# Design review: a nanobody against a YueH family protein from Bacillaceae

Target sequence: MKIRKNFLEGLEQKVFIYENKKEEFFVIAVPDIQWSYSFTYEEEHMQTKLMQSLKERIAPETAEILSSRILQWTTEM

Starting nanobody, numbered sequentially along the chain: QVQLQESGGGLVQAGGSLRLSCAVSGIIFSSSVMYWYRQAPGKQRELVAIIGTRGLTDYADSAKGRFTISRDNTKNTVYLQMDNLKPEDTAVYYCNAFWASRSYWGQGTQVTVSS

Co-folded model of the target and the binder:
């Protein structure tokens, strides 16, 4: 499990990224906004799906940046 | 075919300024999230700045107050204005576009800050 830091409007937020390589899925948690999401390696349109889920918690422009960063971080693992 | 071309790097004295540019083709630029990263020798690549499609920005702590990311959607170009440069800012600077759930990287431009 990896922990990344994101800044939303000047506030640091920890993003927890769990990867299960055997089962080929990710679990993402951002406790500071009470949000989590899981997805498989095979899922498509993931930024749109993450943004739709995130915008129940945070502003749309902020969700755009956070979803982009999450997906970038999963390619780094 | 997607292309990202950085320019504006070079040698500058400490306290000086540089403006980096990254011209982007082959994507819908106005729908991309743009990043600047940098990598110094022997170090991991690190985020410097982000700009969203509507202009919301964020910065690494090391860049706040000194660097400004901006974009010009009419020129398909993202910029990094770097002021009050320090020797520790010496690195290869990379432009990165996130578009349609994919990441695209430029080749990088060298920035060297002498003391």
């Amino acid at each position: 499990m990896k922990i990344r830091k994101n800044f939303l409007e000047g506030l640091e937020q920890k993003v927890f990224i769990y990867e299960n390589k055997k089962e080929e899925f990710f679990v993402i948690a951002v406790p500071d906004i009470q949000w989590s999401y899981s997805f498989t390696y095979e899922e498509e349109h993931m930024q749109t799906k993450l943004m739709q889920s995130l915008k129940e918690r945070i502003a749309p422009e902020t969700a755009e940046i956070l979803s982009s960063r999450i997906l970038q971080w999963t390619t780094e693992m | 075919q997607v292309q990202l071309q950085e320019s504006g790097g070079g040698l500058v004295q400490a306290g000086g300024s540089l403006r980096l540019s990254c011209a982007v083709s082959g994507i819908i630029f106005s729908s991309s999230v743009m990043y600047w990263y940098r990598q110094a020798p022997g170090k991991q690549r690190e985020l410097v700045a982000i700009i969203g499609t509507r202009g919301l920005t964020d910065y690494a702590d090391s860049a706040k107050g000194r660097f400004t990311i901006s974009r010009d959607n009419t020129k398909n170009t993202v910029y990094l204005q770097m002021d009050n440069l320090k020797p520790e800012d010496t690195a290869v600077y990379y432009c990165n576009a996130f578009w349609a759930s994919r990441s695209y990287w430029g080749q990088g431009t060298q920035v060297t800050v002498s003391s």

All structures and binding effects here are computed estimates that still need experimental confirmation.

## Trial 1: Leu56Glu, Asp58Gln, Asn96Lys

The variant combining Leu56Glu, Asp58Gln and Asn96Lys is predicted to lower affinity sharply relative to the starting design, which serves as the reference. In the reference, CDR2 residue Leu56 rests on target Glu61 and Ile65, Asp58 lies against target Phe7, and CDR3 residue Asn96 hydrogen-bonds to target Gln72. The variant has no reliable pose. A new negative charge beside target Glu61 may contribute, but the substitutions cannot be judged separately.

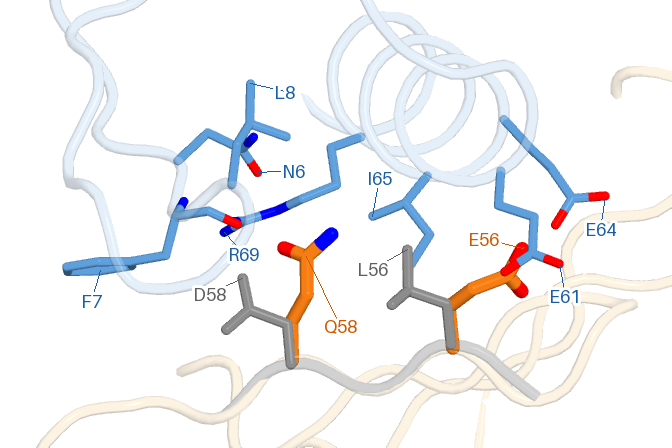
Leu56Glu and Asp58Gln overlaid on the reference pose, with old side chains gray, new ones orange and target residues, including Phe7, Glu61 and Ile65, blue. Only one of the repeated predictions is pictured each time, with dashes for its possible hydrogen bonds; some don't hold up in repeat predictions, and the text doesn't count them.

## Trial 2: Tyr35Arg, Ile50Leu, Leu56Ile

The computed outcome of Tyr35Arg, Ile50Leu and Leu56Ile is a far less stable complex. Tyr35 in CDR1 hydrogen-bonds to the target's Ser68 and Arg69 backbone, while Ile50 in CDR2 covers target Ile65 and Arg69. No dependable binding mode remains. Repulsion between the new arginine and target Arg69 is plausible, as is a poorer fit of the rebranched hydrophobic side chains.

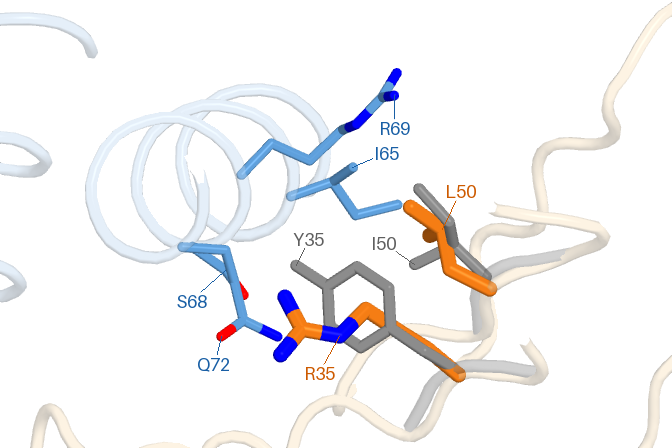
Tyr35Arg and Ile50Leu overlaid on the reference pose, near target Ile65, Ser68, Arg69 and Gln72.

## Trial 3: Phe98Tyr

Against the target, the Phe98Tyr form is expected to perform far worse than the reference. Phe98 in CDR3 nestles among target Gln47, Ser68, Leu71 and Gln72. Adding just a hydroxyl leaves the nanobody without a convincing placement, suggesting little tolerance for extra length or polarity at the ring's tip.

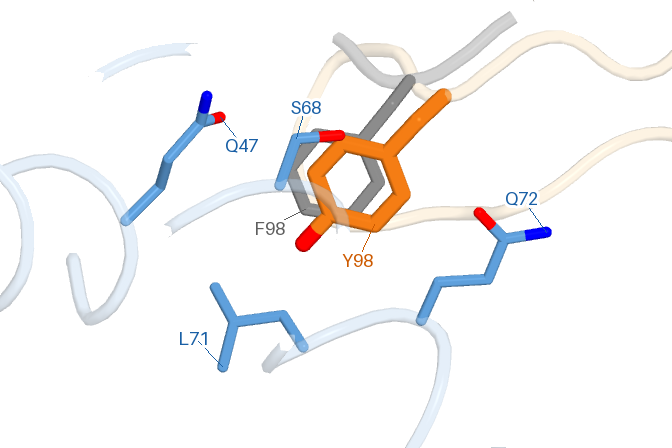
Phe98Tyr with target Gln47, Ser68, Leu71 and Gln72.

## Trial 4: Gly52Ala, Arg54Lys, Asp58Thr

If you make Gly52Ala, Arg54Lys and Asp58Thr in CDR2, predicted binding goes up, and this variant becomes the reference. Ala52 packs against target Glu61 and Ile65, where glycine made little contact. The backbones of Lys54, Gly55 and Leu56 gain hydrogen bonds to target Glu61, although Thr58 only grazes target Phe7. The loop seems better seated around the glutamate, but no single substitution can take the credit.

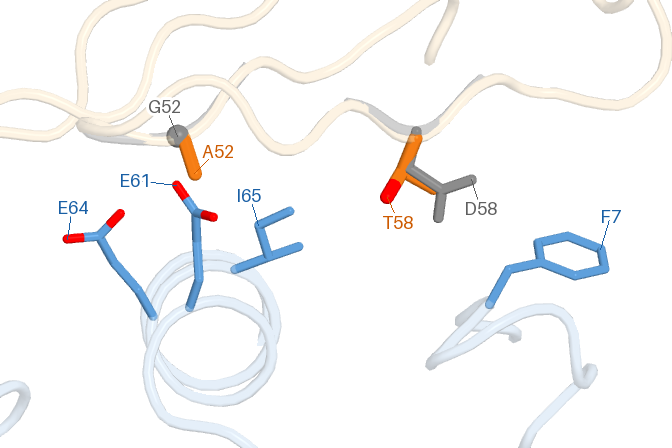
Gly52Ala and Asp58Thr with target Phe7, Glu61, Glu64 and Ile65.

## Trial 5: Phe98Tyr

On the new reference, Phe98Tyr is predicted to be strongly affinity-lowering. Phe98 still occupies the same site by target Leu71, and tyrosine again yields no trustworthy pose. The altered CDR2 apparently cannot offset the hydroxyl.

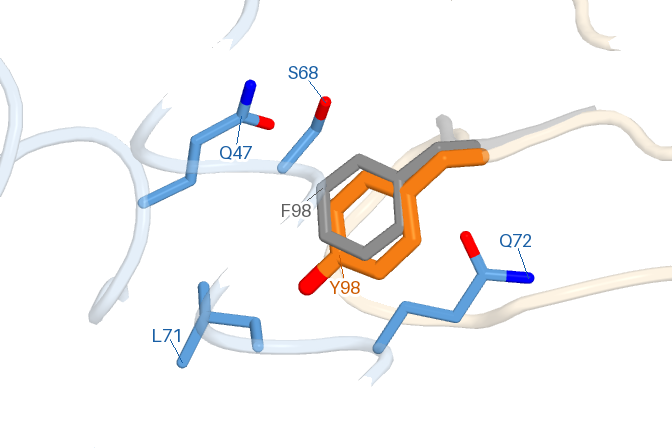
Phe98Tyr beside target Gln47, Ser68, Leu71 and Gln72.

## Trial 6: Thr53Lys

The modelled outcome of Thr53Lys is a severely destabilized complex. Thr53 in CDR2 lies against target Glu64 and hydrogen-bonds to it through both backbone and side chain. Lysine offers a complementary charge, yet no clear pose emerges, so the short hydroxyl's geometry probably matters more.

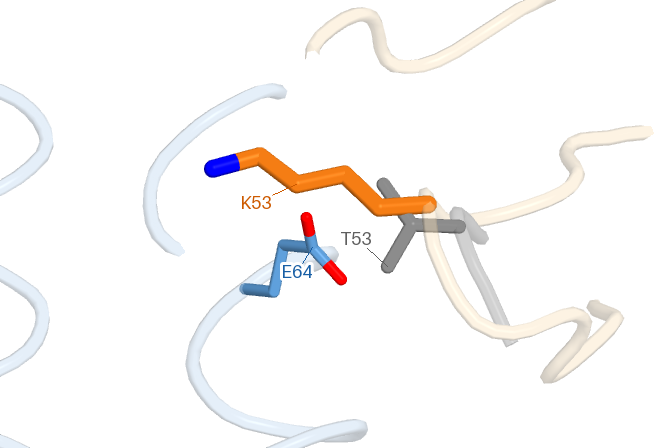
Thr53Lys with target Glu64.

## Trial 7: Thr53Ala, Leu56Ile, Phe98Arg

The form carrying Thr53Ala, Leu56Ile and Phe98Arg is predicted to perform far worse than the reference. It removes the hydroxyl bonded to target Glu64, reshapes the side chain on target Ile65 and replaces the ring by target Leu71 with a charged group. Any of these could explain why its placement is uncertain.

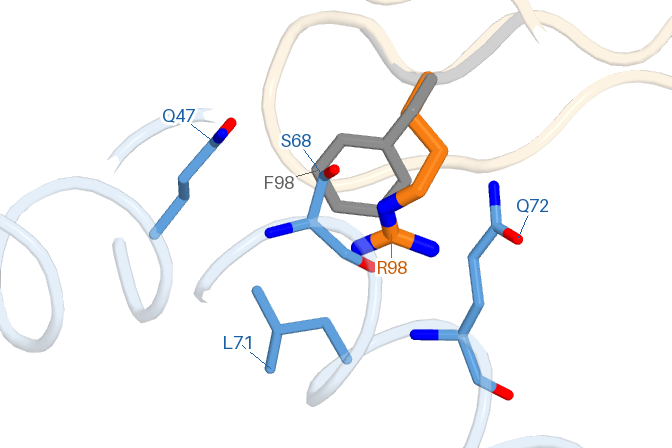
Phe98Arg overlaid on the reference pose, near target Gln47, Ser68, Leu71 and Gln72.

## Trial 8: Ser101Arg

If you make Ser101Arg in CDR3, computed binding goes down. Serine skims target His45, Met46, Gln47 and Leu71, and arginine only brushes target Glu43 and Met46. Leu56 gains contact with target Thr62, but Tyr35 loses its bond to the target's Arg69 backbone and Phe98 leaves target Gln47. The long side chain seems to disturb its surroundings without finding a firm partner.

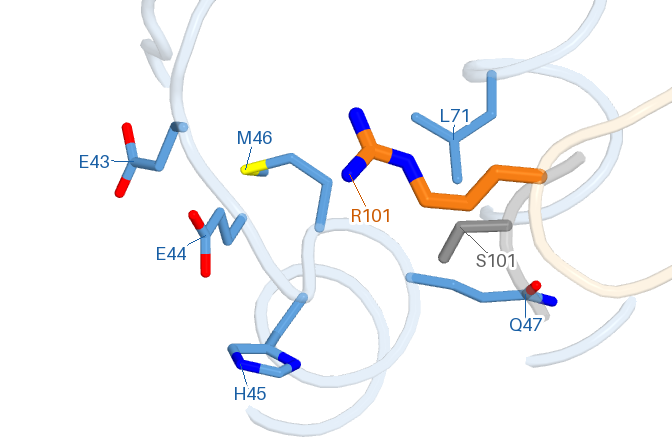
Ser101Arg with target Glu43 through Gln47, and Leu71.

## Trial 9: Tyr35Asn

Tyr35Asn is predicted to be affinity-lowering. Tyrosine bonds to target Ser68 and leans on target Arg69 and Gln72, whereas asparagine hardly reaches that serine. The nanobody shifts, gaining CDR2 packing, but Val33 and Phe98 come off target Ser68 and Asn96 loses its bond to target Gln72. Asparagine is probably too short here.

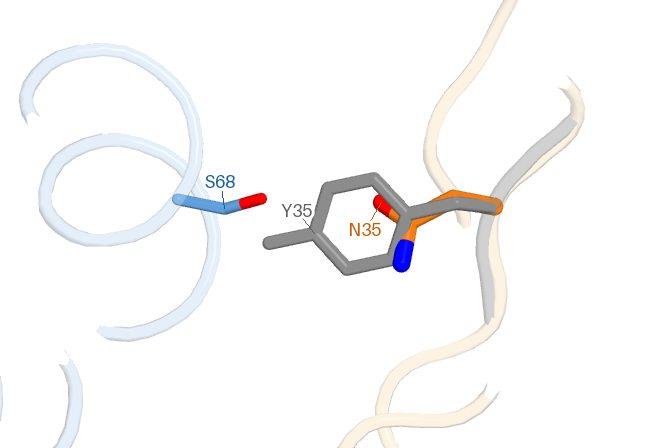
Tyr35Asn near target Ser68, with the old binder overlaid on the new pose.

## Trial 10: Gly55Ser

The computed outcome of Gly55Ser is a less stable complex. The backbone hydrogen bond from this CDR2 position to target Glu61 gives way to marginal contact. Glycine may permit a turn that serine adopts less easily.

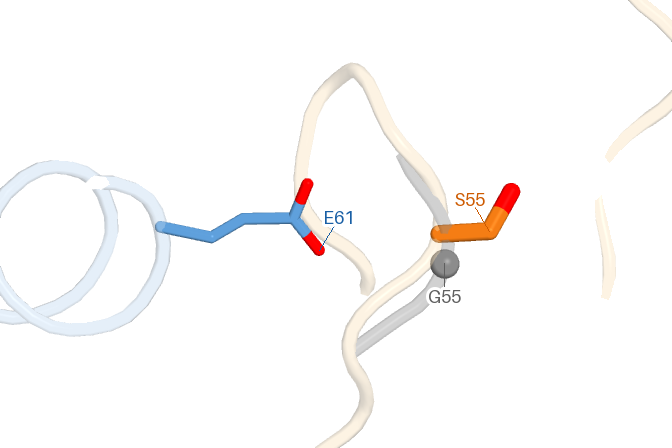
Gly55Ser with target Glu61.

## Trial 11: Ser103Asp

Against the target, the Ser103Asp form is expected to perform much worse than the reference. Ser103 in CDR3 hydrogen-bonds to target Gln72, and with aspartate the complex has no well-defined arrangement. A carboxylate cannot donate a hydrogen bond and is costly to bury, either of which may be responsible.

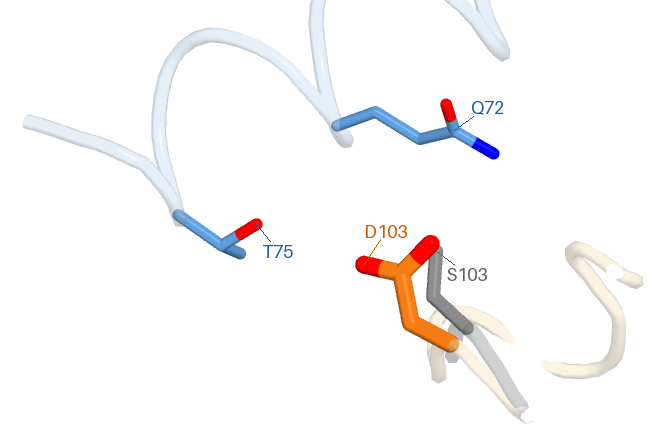
Ser103Asp overlaid on the reference pose, near target Gln72 and Thr75.

## Trial 12: Ile50Val, Gly55Ser, Asn96Ser

If you make Ile50Val, Gly55Ser and Asn96Ser, predicted binding falls steeply. The side chains meeting target Ile65, Arg69 and Gln72 become shorter, the glycine bonded to target Glu61 is replaced, and no reliable pose results. Gly55Ser is unfavorable alone, but the shares of the other substitutions are unresolved.

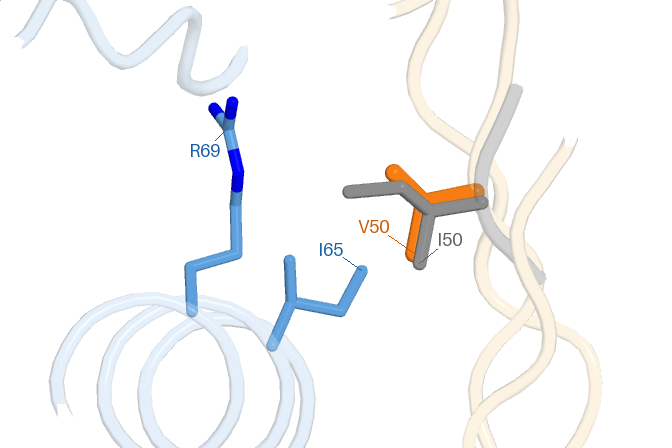
Ile50Val with target Ile65 and Arg69.

## Trial 13: Tyr35His

Tyr35His is predicted to be affinity-enhancing and is carried into the reference. Histidine keeps the hydrogen bond to target Ser68 as the nanobody shifts, bringing Ala52, Lys54 and Thr58 against target Glu64, Glu61 and Ile65, respectively. The tyrosine's other contacts go, as do Tyr37's bond to target Gln72 and the packing of Val33 on target Ser68 and Ile50 on target Arg69.

Tyr35Asn brings the same CDR2 gains yet fares worse. Histidine may therefore be small enough to allow the shift while still reaching target Ser68.

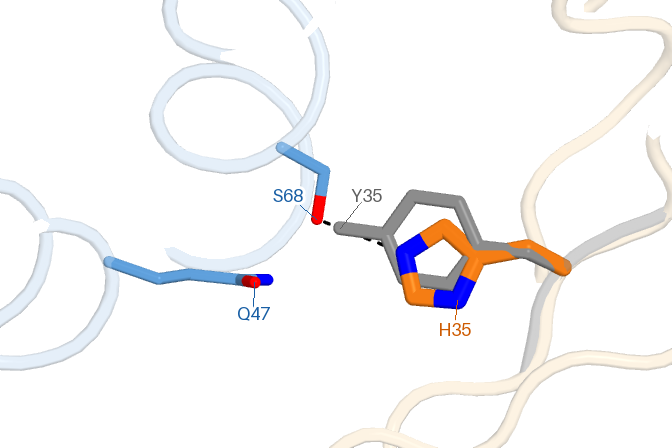
Tyr35His near target Gln47 and Ser68, with the old binder overlaid on the new pose.

## Trial 14: Phe98Thr

The modelled outcome of Phe98Thr is a greatly destabilized complex. Phe98 now rests on target Gln47 and Thr48, whereas threonine hydrogen-bonds to target Gln47 and meets target Ser68 and Leu71. The nanobody moves, adding contact around target Ser68 and Arg69 but pulling Ala52 off target Glu64 and Thr58 off target Ile65. The phenyl ring may support the orientation that suits CDR2.

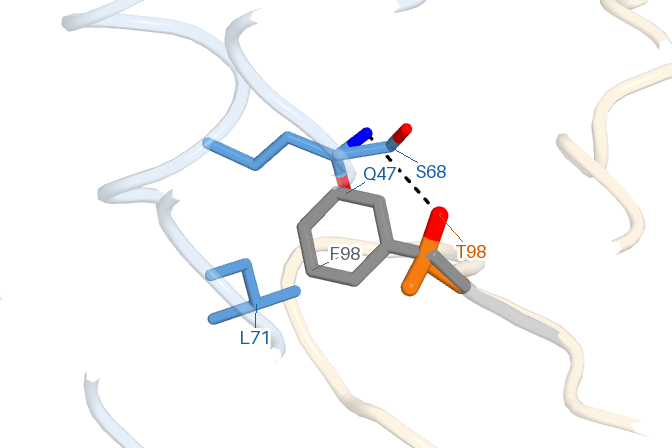
Phe98Thr near target Gln47, Ser68 and Leu71, with the old binder overlaid on the new pose.

## Trial 15: Ile50Val, Thr57Met, Phe98Leu

The form with Ile50Val, Thr57Met and Phe98Leu is predicted to perform far worse than the reference. Val50 still meets target Ile65, Met57 loses threonine's faint contact there, and Leu98 settles on target Gln47, Ser68 and Leu71. Asn96 bonds to target Gln72, but Ser101 loses its bond to target Thr48, and CDR2 loosens as with Phe98Thr. That resemblance implicates the missing ring without isolating it.

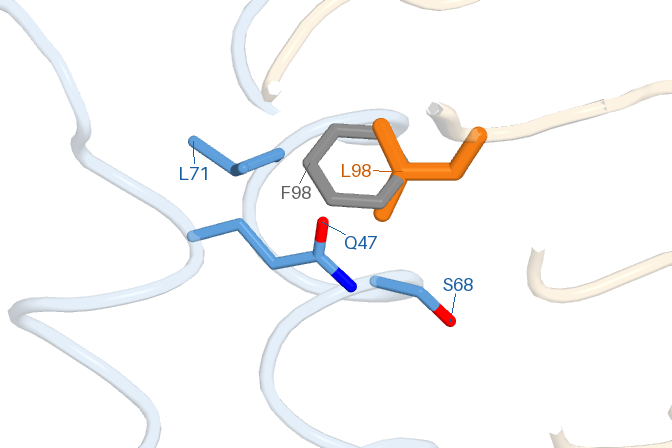
Phe98Leu near target Gln47, Ser68 and Leu71, with the old binder overlaid on the new pose.

## Trial 16: Thr58Asn

If you make Thr58Asn, computed binding goes up, giving a new reference. Asparagine retains threonine's contact with target Ile65, reaches target Leu8, and hydrogen-bonds to the target's Asn6, Arg69 and Phe7 backbone. Framework residue Leu47 also settles against target Ser68 and Arg69, bonding to the latter through its backbone. Being both donor and acceptor, the amide appears well suited to bridging the target's strand and helix.

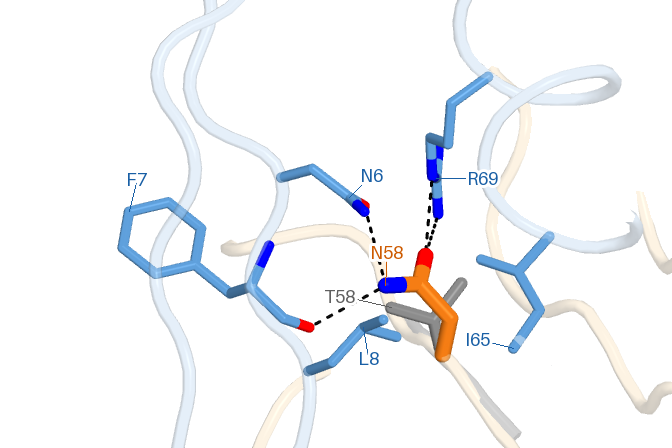
Thr58Asn with target Asn6, Phe7, Leu8, Ile65 and Arg69.

## Trial 17: Lys54Gly

Lys54Gly is predicted to be affinity-lowering. The backbone bond to target Glu61 survives, but the packing against it disappears, and Leu47 loses its contact with target Ser68 and bond to target Arg69. Lysine probably helps by covering the glutamate with an oppositely charged side chain, and glycine may also slacken the loop.

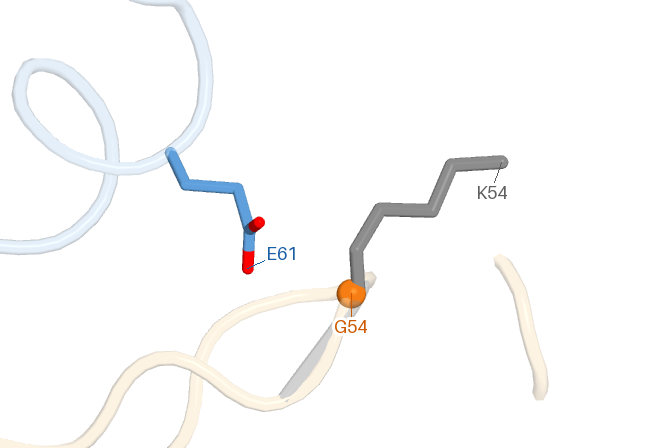
Lys54Gly with target Glu61.

## Trial 18: Asn58Tyr

The computed outcome of Asn58Tyr is a complex of about the same stability, so the reference keeps asparagine. Tyrosine gives up the strand contacts, and Leu47 withdraws from target Ser68 and Arg69. However, the ring lies on target Ile65 and Arg69, and a hydrogen bond to that arginine persists, which may compensate.

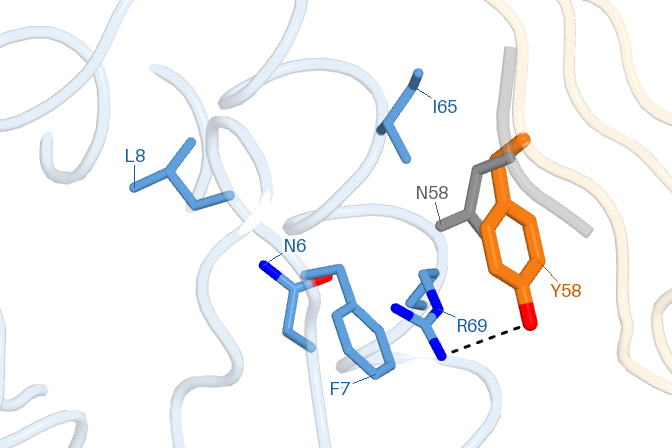
Asn58Tyr with target Asn6, Phe7, Leu8, Ile65 and Arg69.

## Trial 19: Tyr59Trp

Against the target, the Tyr59Trp form is expected to perform worse than the reference. This CDR2 position goes from grazing target Arg69 to bonding with it through the backbone, while Leu47 loses its own bond there and its contact with target Ser68. Similar Leu47 losses are tolerated with Asn58Tyr, so the contacts do not fully explain the decline.

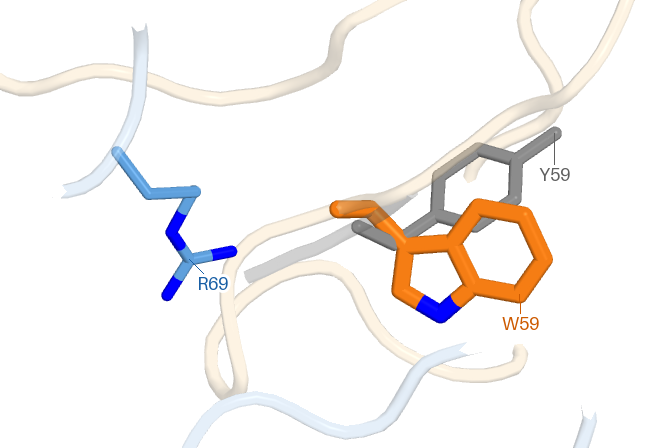
Tyr59Trp with target Arg69.

## The resulting design

The best design comes from trial 16 and is predicted to bind far better than the start. Its net substitutions are Tyr35His, Gly52Ala, Arg54Lys and Asp58Asn. Its confidently modelled interface also places framework residues Gln44, Arg45 and Lys64 against target Glu76, Gln72 and Phe7, respectively.

Final sequence: QVQLQESGGGLVQAGGSLRLSCAVSGIIFSSSVMHWYRQAPGKQRELVAIIATKGLTNYADSAKGRFTISRDNTKNTVYLQMDNLKPEDTAVYYCNAFWASRSYWGQGTQVTVSS

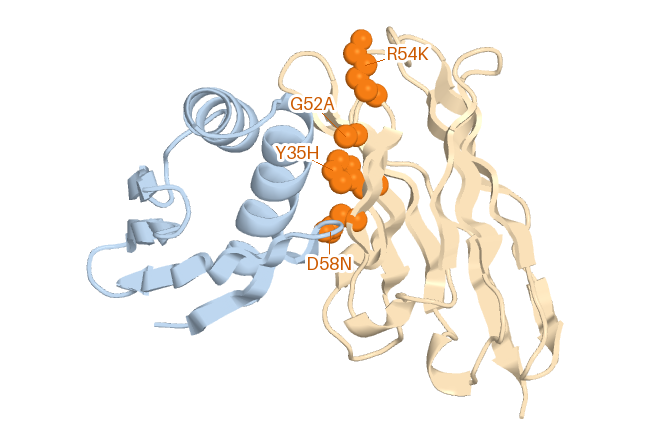
The whole final complex, with the target pale blue, the binder pale orange and side chains that differ from the start as orange spheres.

## What this target wants from a binder

The predictions favor a CDR2 fitted closely to the target helix at Glu61, Glu64 and Ile65. That means a small Ala52, the hydroxyl of Thr53, the long side chain of Lys54 and glycine at position 55, with the backbone of residues 54 to 56 bonding to target Glu61. Ile50 and Leu56 supply hydrophobic contact, though neither is tested alone. Binder position 58 does best with a neutral side chain that hydrogen-bonds to target Arg69, either asparagine or tyrosine.

Elsewhere, the predictions favor a compact His35 that still reaches target Ser68, and an unmodified Phe98 ring against target Gln47 and Thr48. In the binder, they argue against tyrosine or threonine at 98, asparagine at 35, glycine at 54, serine at 55 and tryptophan at 59. They also disfavor replacing the small hydroxyl side chains at 53, 101 and 103 with the charged ones tried, even where an opposite target charge lies nearby.